# Fitting a helical minibinder to the surface of THEP1

The surface covered by the binder was a largely helical patch of aromatic and charged side chains on the nucleoside-triphosphatase THEP1 from Natranaerobius thermophilus. All structures and binding effects described here were computed, and none was measured.

Target sequence: MTESNILLTGKPGIGKTTVIKRTVELLSCSSTGFYTREIKRGDPRVGFEIISLQTGERLPLAHTDFTTAEDRVGKYGVKAENLLGFLKEINEAMTSNKPQCLVIDEIGKMEFFTPGFHETVDKAFQSSYPLLATIMKKSHKFCDYLKNRGDTDVIEVTENNRDDLPEKLAKRIEEQL

Starting sequence of the 74-residue minibinder: MSKRERLIRLLEKMEKGELSKAYEFFEAYDLAYNLSRTERNGRAGRKLYNYFEKEGPDAKLSSERYEEIVRLLR

Predicted structure:
Amino acid sequence: MTESNILLTGKPGIGKTTVIKRTVELLSCSSTGFYTREIKRGDPRVGFEIISLQTGERLPLAHTDFTTAEDRVGKYGVKAENLLGFLKEINEAMTSNKPQCLVIDEIGKMEFFTPGFHETVDKAFQSSYPLLATIMKKSHKFCDYLKNRGDTDVIEVTENNRDDLPEKLAKRIEEQL
Amino acid sequence: MSKRERLIRLLEKMEKGELSKAYEFFEAYDLAYNLSRTERNGRAGRKLYNYFEKEGPDAKLSSERYEEIVRLLR
Repeated sequence: MTESNILLTGKPGIGKTTVIKRTVELLSCSSTGFYTREIKRGDPRVGFEIISLQTGERLPLAHTDFTTAEDRVGKYGVKAENLLGFLKEINEAMTSNKPQCLVIDEIGKMEFFTPGFHETVDKAFQSSYPLLATIMKKSHKFCDYLKNRGDTDVIEVTENNRDDLPEKLAKRIEEQL
Repeated sequence: MSKRERLIRLLEKMEKGELSKAYEFFEAYDLAYNLSRTERNGRAGRKLYNYFEKEGPDAKLSSERYEEIVRLLR
């Protein structure tokens, strides 16, 4: 029971966010945090938005229309300020005494622009709350630090396991509470 | 607070031996990388990023290196 942090990796489009959402739906405890969704204009992906698990509030995080943004990943401009309120929700949850699961989808390049992101994530990993997160597969010093923690289980999502993971993860998370 | 200002604050703590949290190094590391890609702070960002790459999360910052980097960030 030393692995309270669950990090999901896997190739783009494999269903990491779906695994997160299905796991959360199975939990009897509260979940606090956010997940990401593609923004499409017809077939092509034009951006990403972040959605609060508690409120359903959604804001674009990255978009091809953000042409004047200083912060960029590939063709996407990043509005780092749009993630601030979601980090505040997680920080406030960590000061409560209520049983809950923290959710962070995704720990990756777009999110690293936001002031306080590294702090909020590191504190969440050190907390006693179960944490369910997705993390970019590419090597990065902060990501590698998280993946190498002794209290962290890194699970690659594949076509073979993605349908079974939500029930297994939900059971593990509730046993920690 | 600007990326430059946030980085200088973290570098000051690092020079004083006052970094106490793992995330502080990683924030400084990503700020250095992001600044290394800018025209205004590219030189300072690249010098610092290269240093952090070599030394890793246990990096120390001498007063001499601190003063050099801060001078370039101005």

The binder's second helix supplied most of the starting interface, meeting target residues that included Phe112, Phe113, His118, Phe142 and Tyr145. Its first helix reached the target's Asp71 and Pro115. Each trial applied one or two swaps to the best binder so far, called the baseline, and was judged against it. Only improvements were carried forward.

## 1. Positions 2 and 27

Threonine in place of Ser2, with alanine in place of Glu27, left predicted binding about the same. Position 2, in a loop, had no stable target contact with either residue. Alanine on the second helix still lay against the target's His118, suggesting that this contact did not require a long acidic side chain.

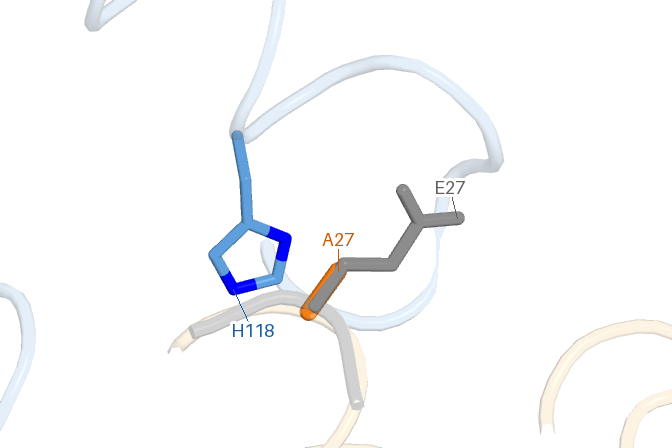
Alanine in place of Glu27 is shown beside target His118, with the old side chain gray, the new one orange and the target residue blue. In every panel, a dashed line is a polar contact in that particular model; the description keeps to bonds found in a majority of the models.

## 2. Positions 6 and 29

With leucine in place of Arg6 and tryptophan in place of Tyr29, the modelled interface deteriorated. The new residues kept their respective target partners, Pro115 and Lys141, and further contacts appeared elsewhere. The contacts thus did not explain the loss, and neither swap could be singled out.

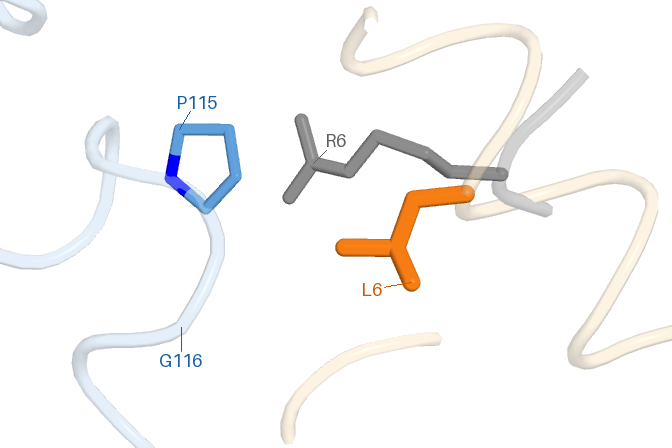
Leucine in place of Arg6 is shown with target Pro115 and Gly116.

## 3. Position 26

Tyrosine in place of Phe26 was predicted to be harmful. The ring, now bearing a hydroxyl, still rested against the target's Lys141, Phe142 and Tyr145. Binder Arg6 lost touch with target Pro115, which may have reflected a small shift in seating.

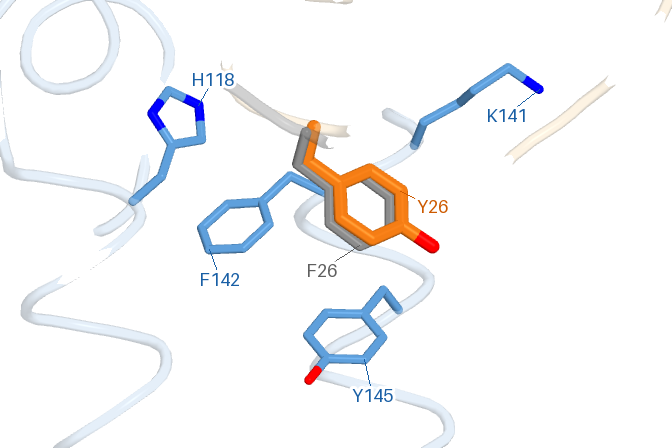
Tyrosine in place of Phe26 is shown with target His118, Lys141, Phe142 and Tyr145.

## 4. Position 30

Serine in place of Asp30 produced a large predicted loss. Like aspartate, it touched the target's Phe112 and His118 and hydrogen-bonded to His118 and His140. Elsewhere some contacts formed, while binder Ala22 parted from target Tyr145. Removing a negative charge near the histidines may have mattered, although the contacts alone did not account for so large an effect.

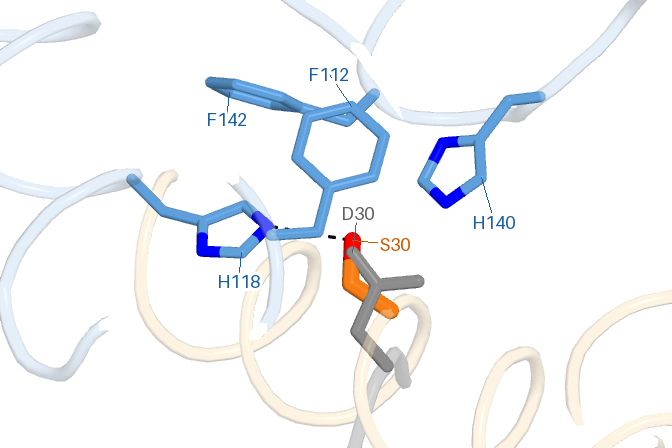
Serine in place of Asp30 is shown with target Phe112, His118, His140 and Phe142.

## 5. Position 6

Histidine in place of Arg6 was predicted to be harmless, but brought no gain. The shorter side chain no longer made steady contact with target Pro115, so this first-helix interaction appeared dispensable. Its loss was therefore unlikely to explain trial 3 by itself.

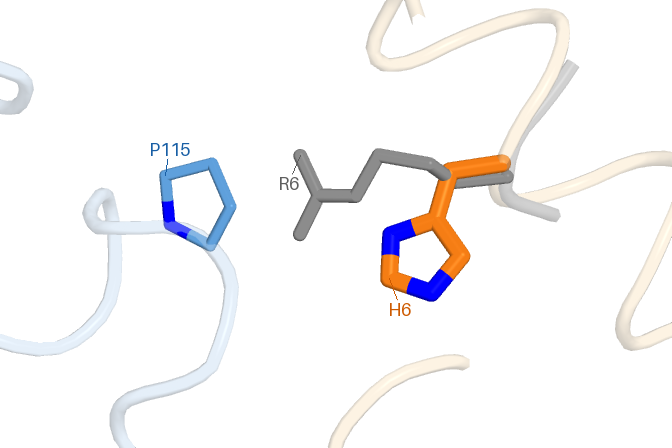
Histidine in place of Arg6 is shown with target Pro115.

## 6. Position 33

Aspartate in place of Tyr33 gave a slight predicted gain and entered the baseline. Neither residue at this second-helix position touched the target consistently, so no direct contact explained the change. Longer-range attraction to target lysines was one possibility.

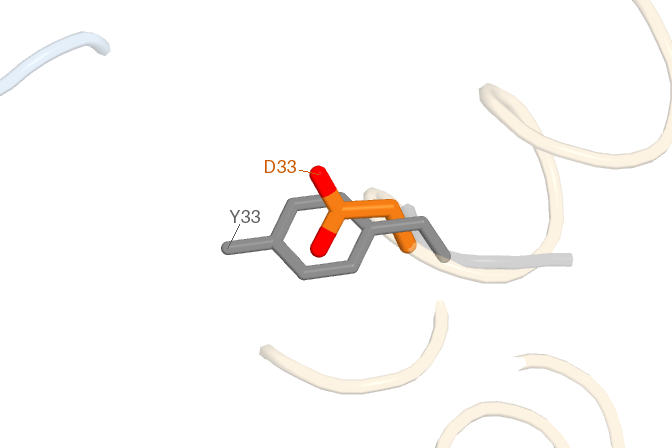
Aspartate in place of Tyr33 is shown, with no target residue near enough to draw.

## 7. Positions 26 and 30

Tyrosine in place of Phe26, combined with serine in place of Asp30, left expected affinity essentially unchanged. Tyr26 kept the ring's partners, and Ser30 hydrogen-bonded to the target's His118 and His140. Each swap had been unfavorable in the starting design, but binder Asp33 now formed a salt bridge with target Lys109, which may have compensated.

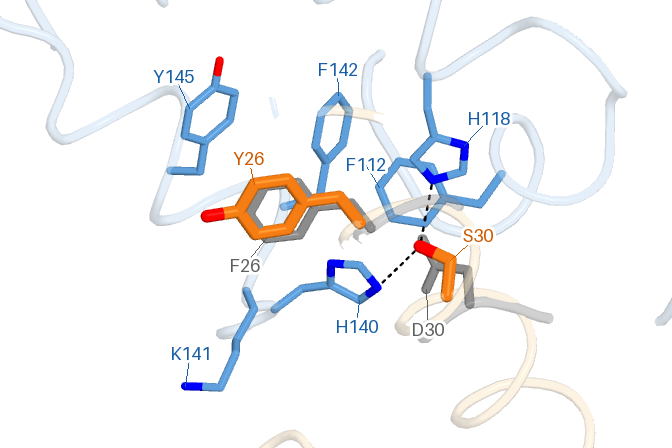
Tyrosine in place of Phe26 and serine in place of Asp30 are shown with target Phe112, His118, His140, Lys141, Phe142 and Tyr145.

## 8. Positions 23 and 30

Histidine in place of Tyr23 and proline in place of Asp30 were together expected to reduce affinity sharply. The binder could no longer be placed reliably. Tyr23 had lain against the target's His118, Glu119 and Asp122, while Asp30 had bonded to His118 and His140. Proline cannot make those side-chain hydrogen bonds and may have distorted the helix, but its effect was not isolated.

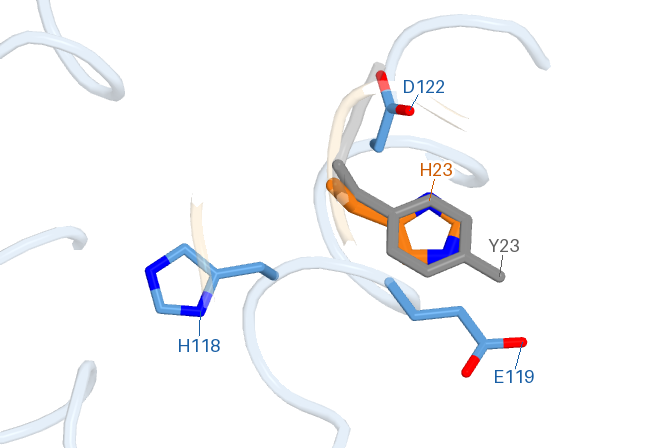
Histidine in place of Tyr23 is shown with target His118, Glu119 and Asp122.

## 9. Positions 27 and 30

Serine in place of both Glu27 and Asp30 made little difference to predicted binding. Position 27 only grazed target His118 before and after. Ser30 kept a hydrogen bond to that histidine but lost the one to His140, and the bridge from binder Asp33 to target Lys109 appeared again.

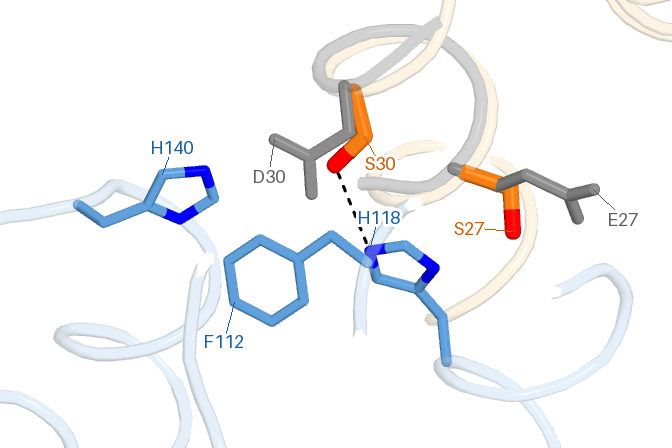
Serines in place of Glu27 and Asp30 are shown with target Phe112, His118 and His140.

## 10. Position 30

Serine in place of Asp30, made alone, was predicted to be neutral. It gave up aspartate's packing but bonded to both target histidines, while binder Asp33 paired with target Lys109. Only position 33 distinguished this comparison from trial 4, suggesting that a carboxylate one helical turn away made the one at position 30 expendable.

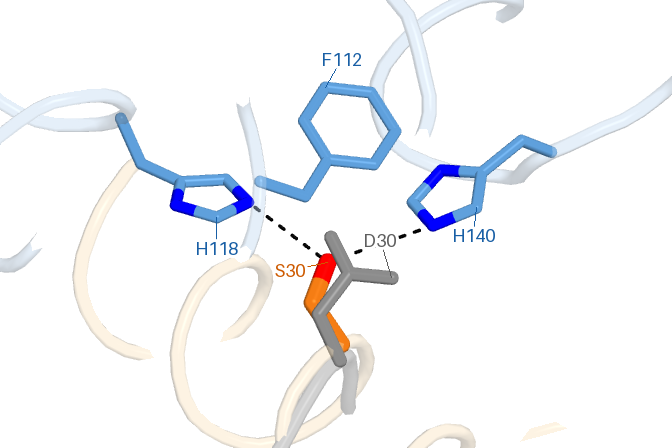
Serine in place of Asp30 is shown with target Phe112, His118 and His140.

## 11. Position 63

With proline in place of Ser63, the modelled interface held steady. This fourth-helix position had no lasting contact with the target in either form, consistent with the lack of effect.

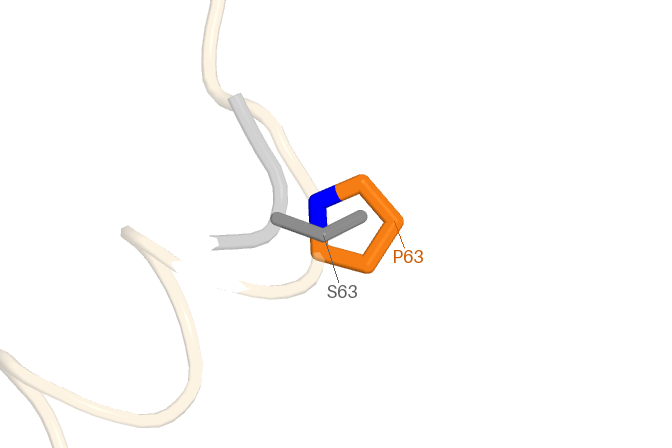
Proline in place of Ser63 is shown, with no target residue within drawing range.

## 12. Positions 22 and 27

Proline in place of Ala22, with isoleucine in place of Glu27, brought a predicted loss. Pro22 kept alanine's contact with target Tyr145, and Ile27 pressed against target His118, which glutamate had only brushed. A bulky, branched side chain may have fitted poorly there, though the swaps were not tested separately.

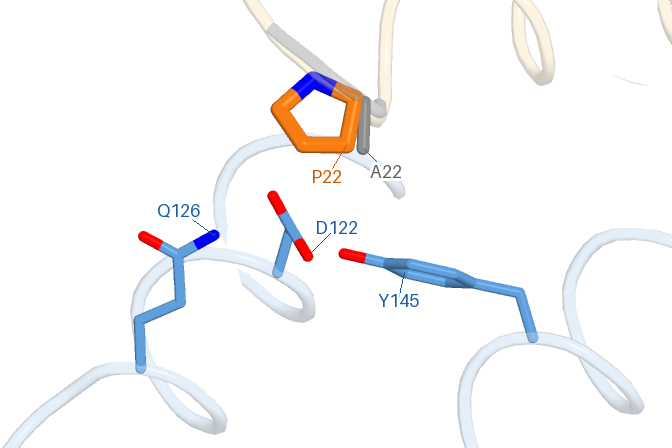
Proline in place of Ala22 is shown with target Asp122, Gln126 and Tyr145.

## 13. Positions 26 and 27

With tyrosine in place of Phe26 and alanine in place of Glu27, the modelled interface improved, and both swaps joined the baseline. Tyr26 retained the target's Lys141, Phe142 and Tyr145 as partners, while Ala27 turned a marginal contact with target His118 into a definite one. Neither swap had helped in the starting background. A small, uncharged neighbor may have let tyrosine settle better, and Asp33 may also have contributed.

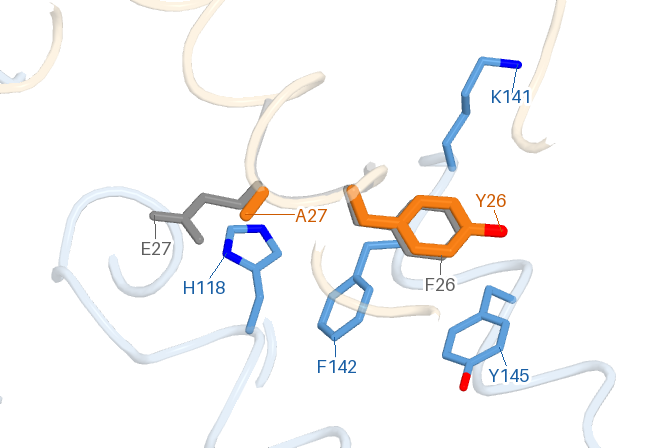
Tyrosine in place of Phe26 and alanine in place of Glu27 are shown with target His118, Lys141, Phe142 and Tyr145.

## 14. Positions 3 and 26

Tryptophan in place of Lys3 and aspartate in place of Tyr26 were jointly predicted to be very harmful. No dependable binding arrangement emerged. One swap removed the charge that had paired with target Asp71, and the other put a carboxylate where a ring had met target Phe142 and Tyr145. Burying that charge would probably be costly, but either swap could have contributed.

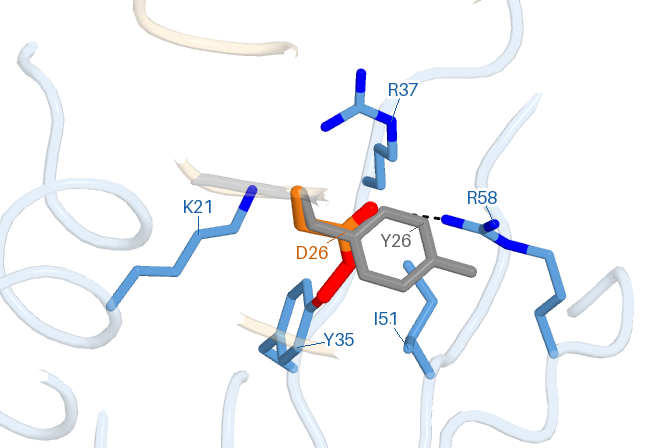
Aspartate in place of Tyr26 is shown with the old binder superimposed on the new pose, beside target Lys21, Tyr35, Arg37, Ile51 and Arg58.

## 15. Positions 23 and 30

Valine in place of Tyr23, with phenylalanine in place of Asp30, caused a large predicted loss. Val23 kept tyrosine's packing partners and added target Phe142, but the hydrogen bonds to target Glu119 and Asp122 disappeared. Phe30 met the target's Phe112 and Phe113 without bonding to the histidines. Binder Lys3 also lost its salt bridge, and Ala22 its contact with target Tyr145. Nonpolar contact apparently could not replace the polar interactions.

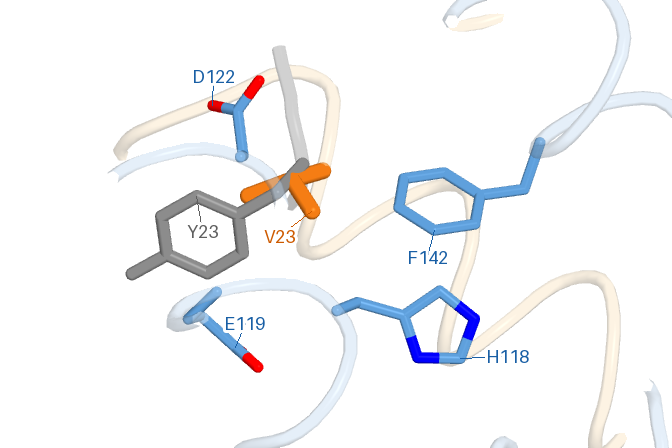
Valine in place of Tyr23 is shown with target His118, Glu119, Asp122 and Phe142.

## 16. Positions 22 and 34

Proline in place of Ala22 and glutamine in place of Asn34 were together expected to enhance affinity, and both entered the baseline. Pro22 stayed against target Tyr145. Glutamine, one methylene longer than asparagine, kept the contact with target Phe113 and added a hydrogen bond to the backbone of Phe112. That bond was a plausible source of the gain, although a contribution from proline could not be excluded.

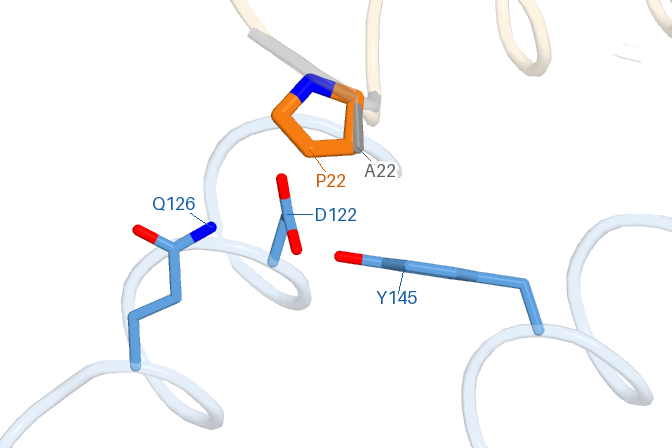
Proline in place of Ala22 is shown near target Asp122, Gln126 and Tyr145.

## 17. Positions 26 and 34

Phenylalanine in place of Tyr26, with histidine in place of Gln34, gave no appreciable predicted change. Phe26 kept the same partners, while His34 touched the target's Phe112 and Phe113 without the backbone bond. Binder Lys3 gained a salt bridge to target Glu70, and binder Arg37 no longer lay near the like-charged target Lys109, possibly offsetting the missing bond.

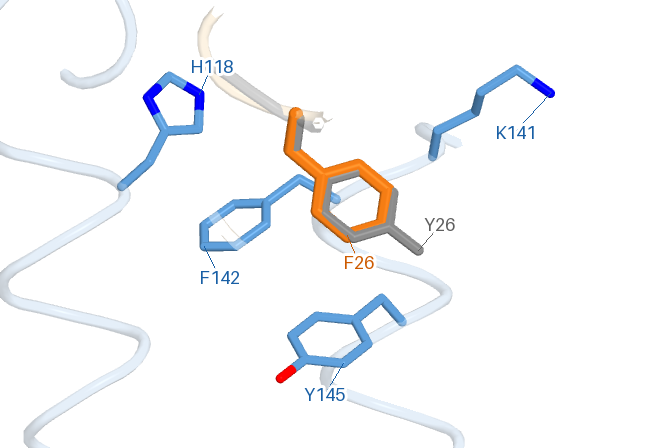
Phenylalanine in place of Tyr26 is shown with target His118, Lys141, Phe142 and Tyr145.

## The resulting design and the target's preferences

The best design came from trial 16 and carried Pro22, Tyr26, Ala27, Asp33 and Gln34. Its interface was modelled with confidence and represented a large predicted gain over the start.

Final sequence: MSKRERLIRLLEKMEKGELSKPYEFYAAYDLADQLSRTERNGRAGRKLYNYFEKEGPDAKLSSERYEEIVRLLR

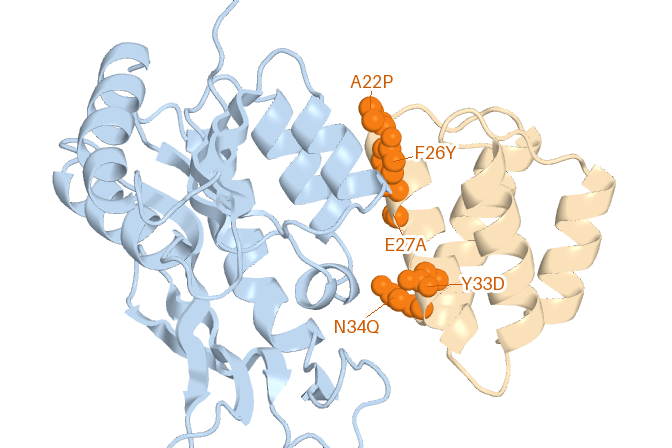
The whole final complex is shown with the target pale blue, the binder pale orange and the side chains that differ from the start as orange spheres.

The predictions favored an interface carried by the binder's second helix. Position 26 suited an aromatic ring against the target's Lys141, Phe142 and Tyr145, with tyrosine helping only alongside a small alanine at 27. The best designs retained Tyr23 against target His118, Glu119 and Asp122. Position 30 suited a short hydrogen-bonding residue facing target His118 and His140: aspartate, or serine provided that Asp33 was present. Proline at 22 and glutamine at 34 were favored as a pair, whereas positions 2, 6 and 63 tolerated some change.

The predictions argued against removing Asp30 without an acid at 33. On the weaker evidence of paired swaps, they also disfavored aspartate at 26, isoleucine at 27, tryptophan at 3 or 29, and replacing Tyr23 while putting proline or phenylalanine at 30.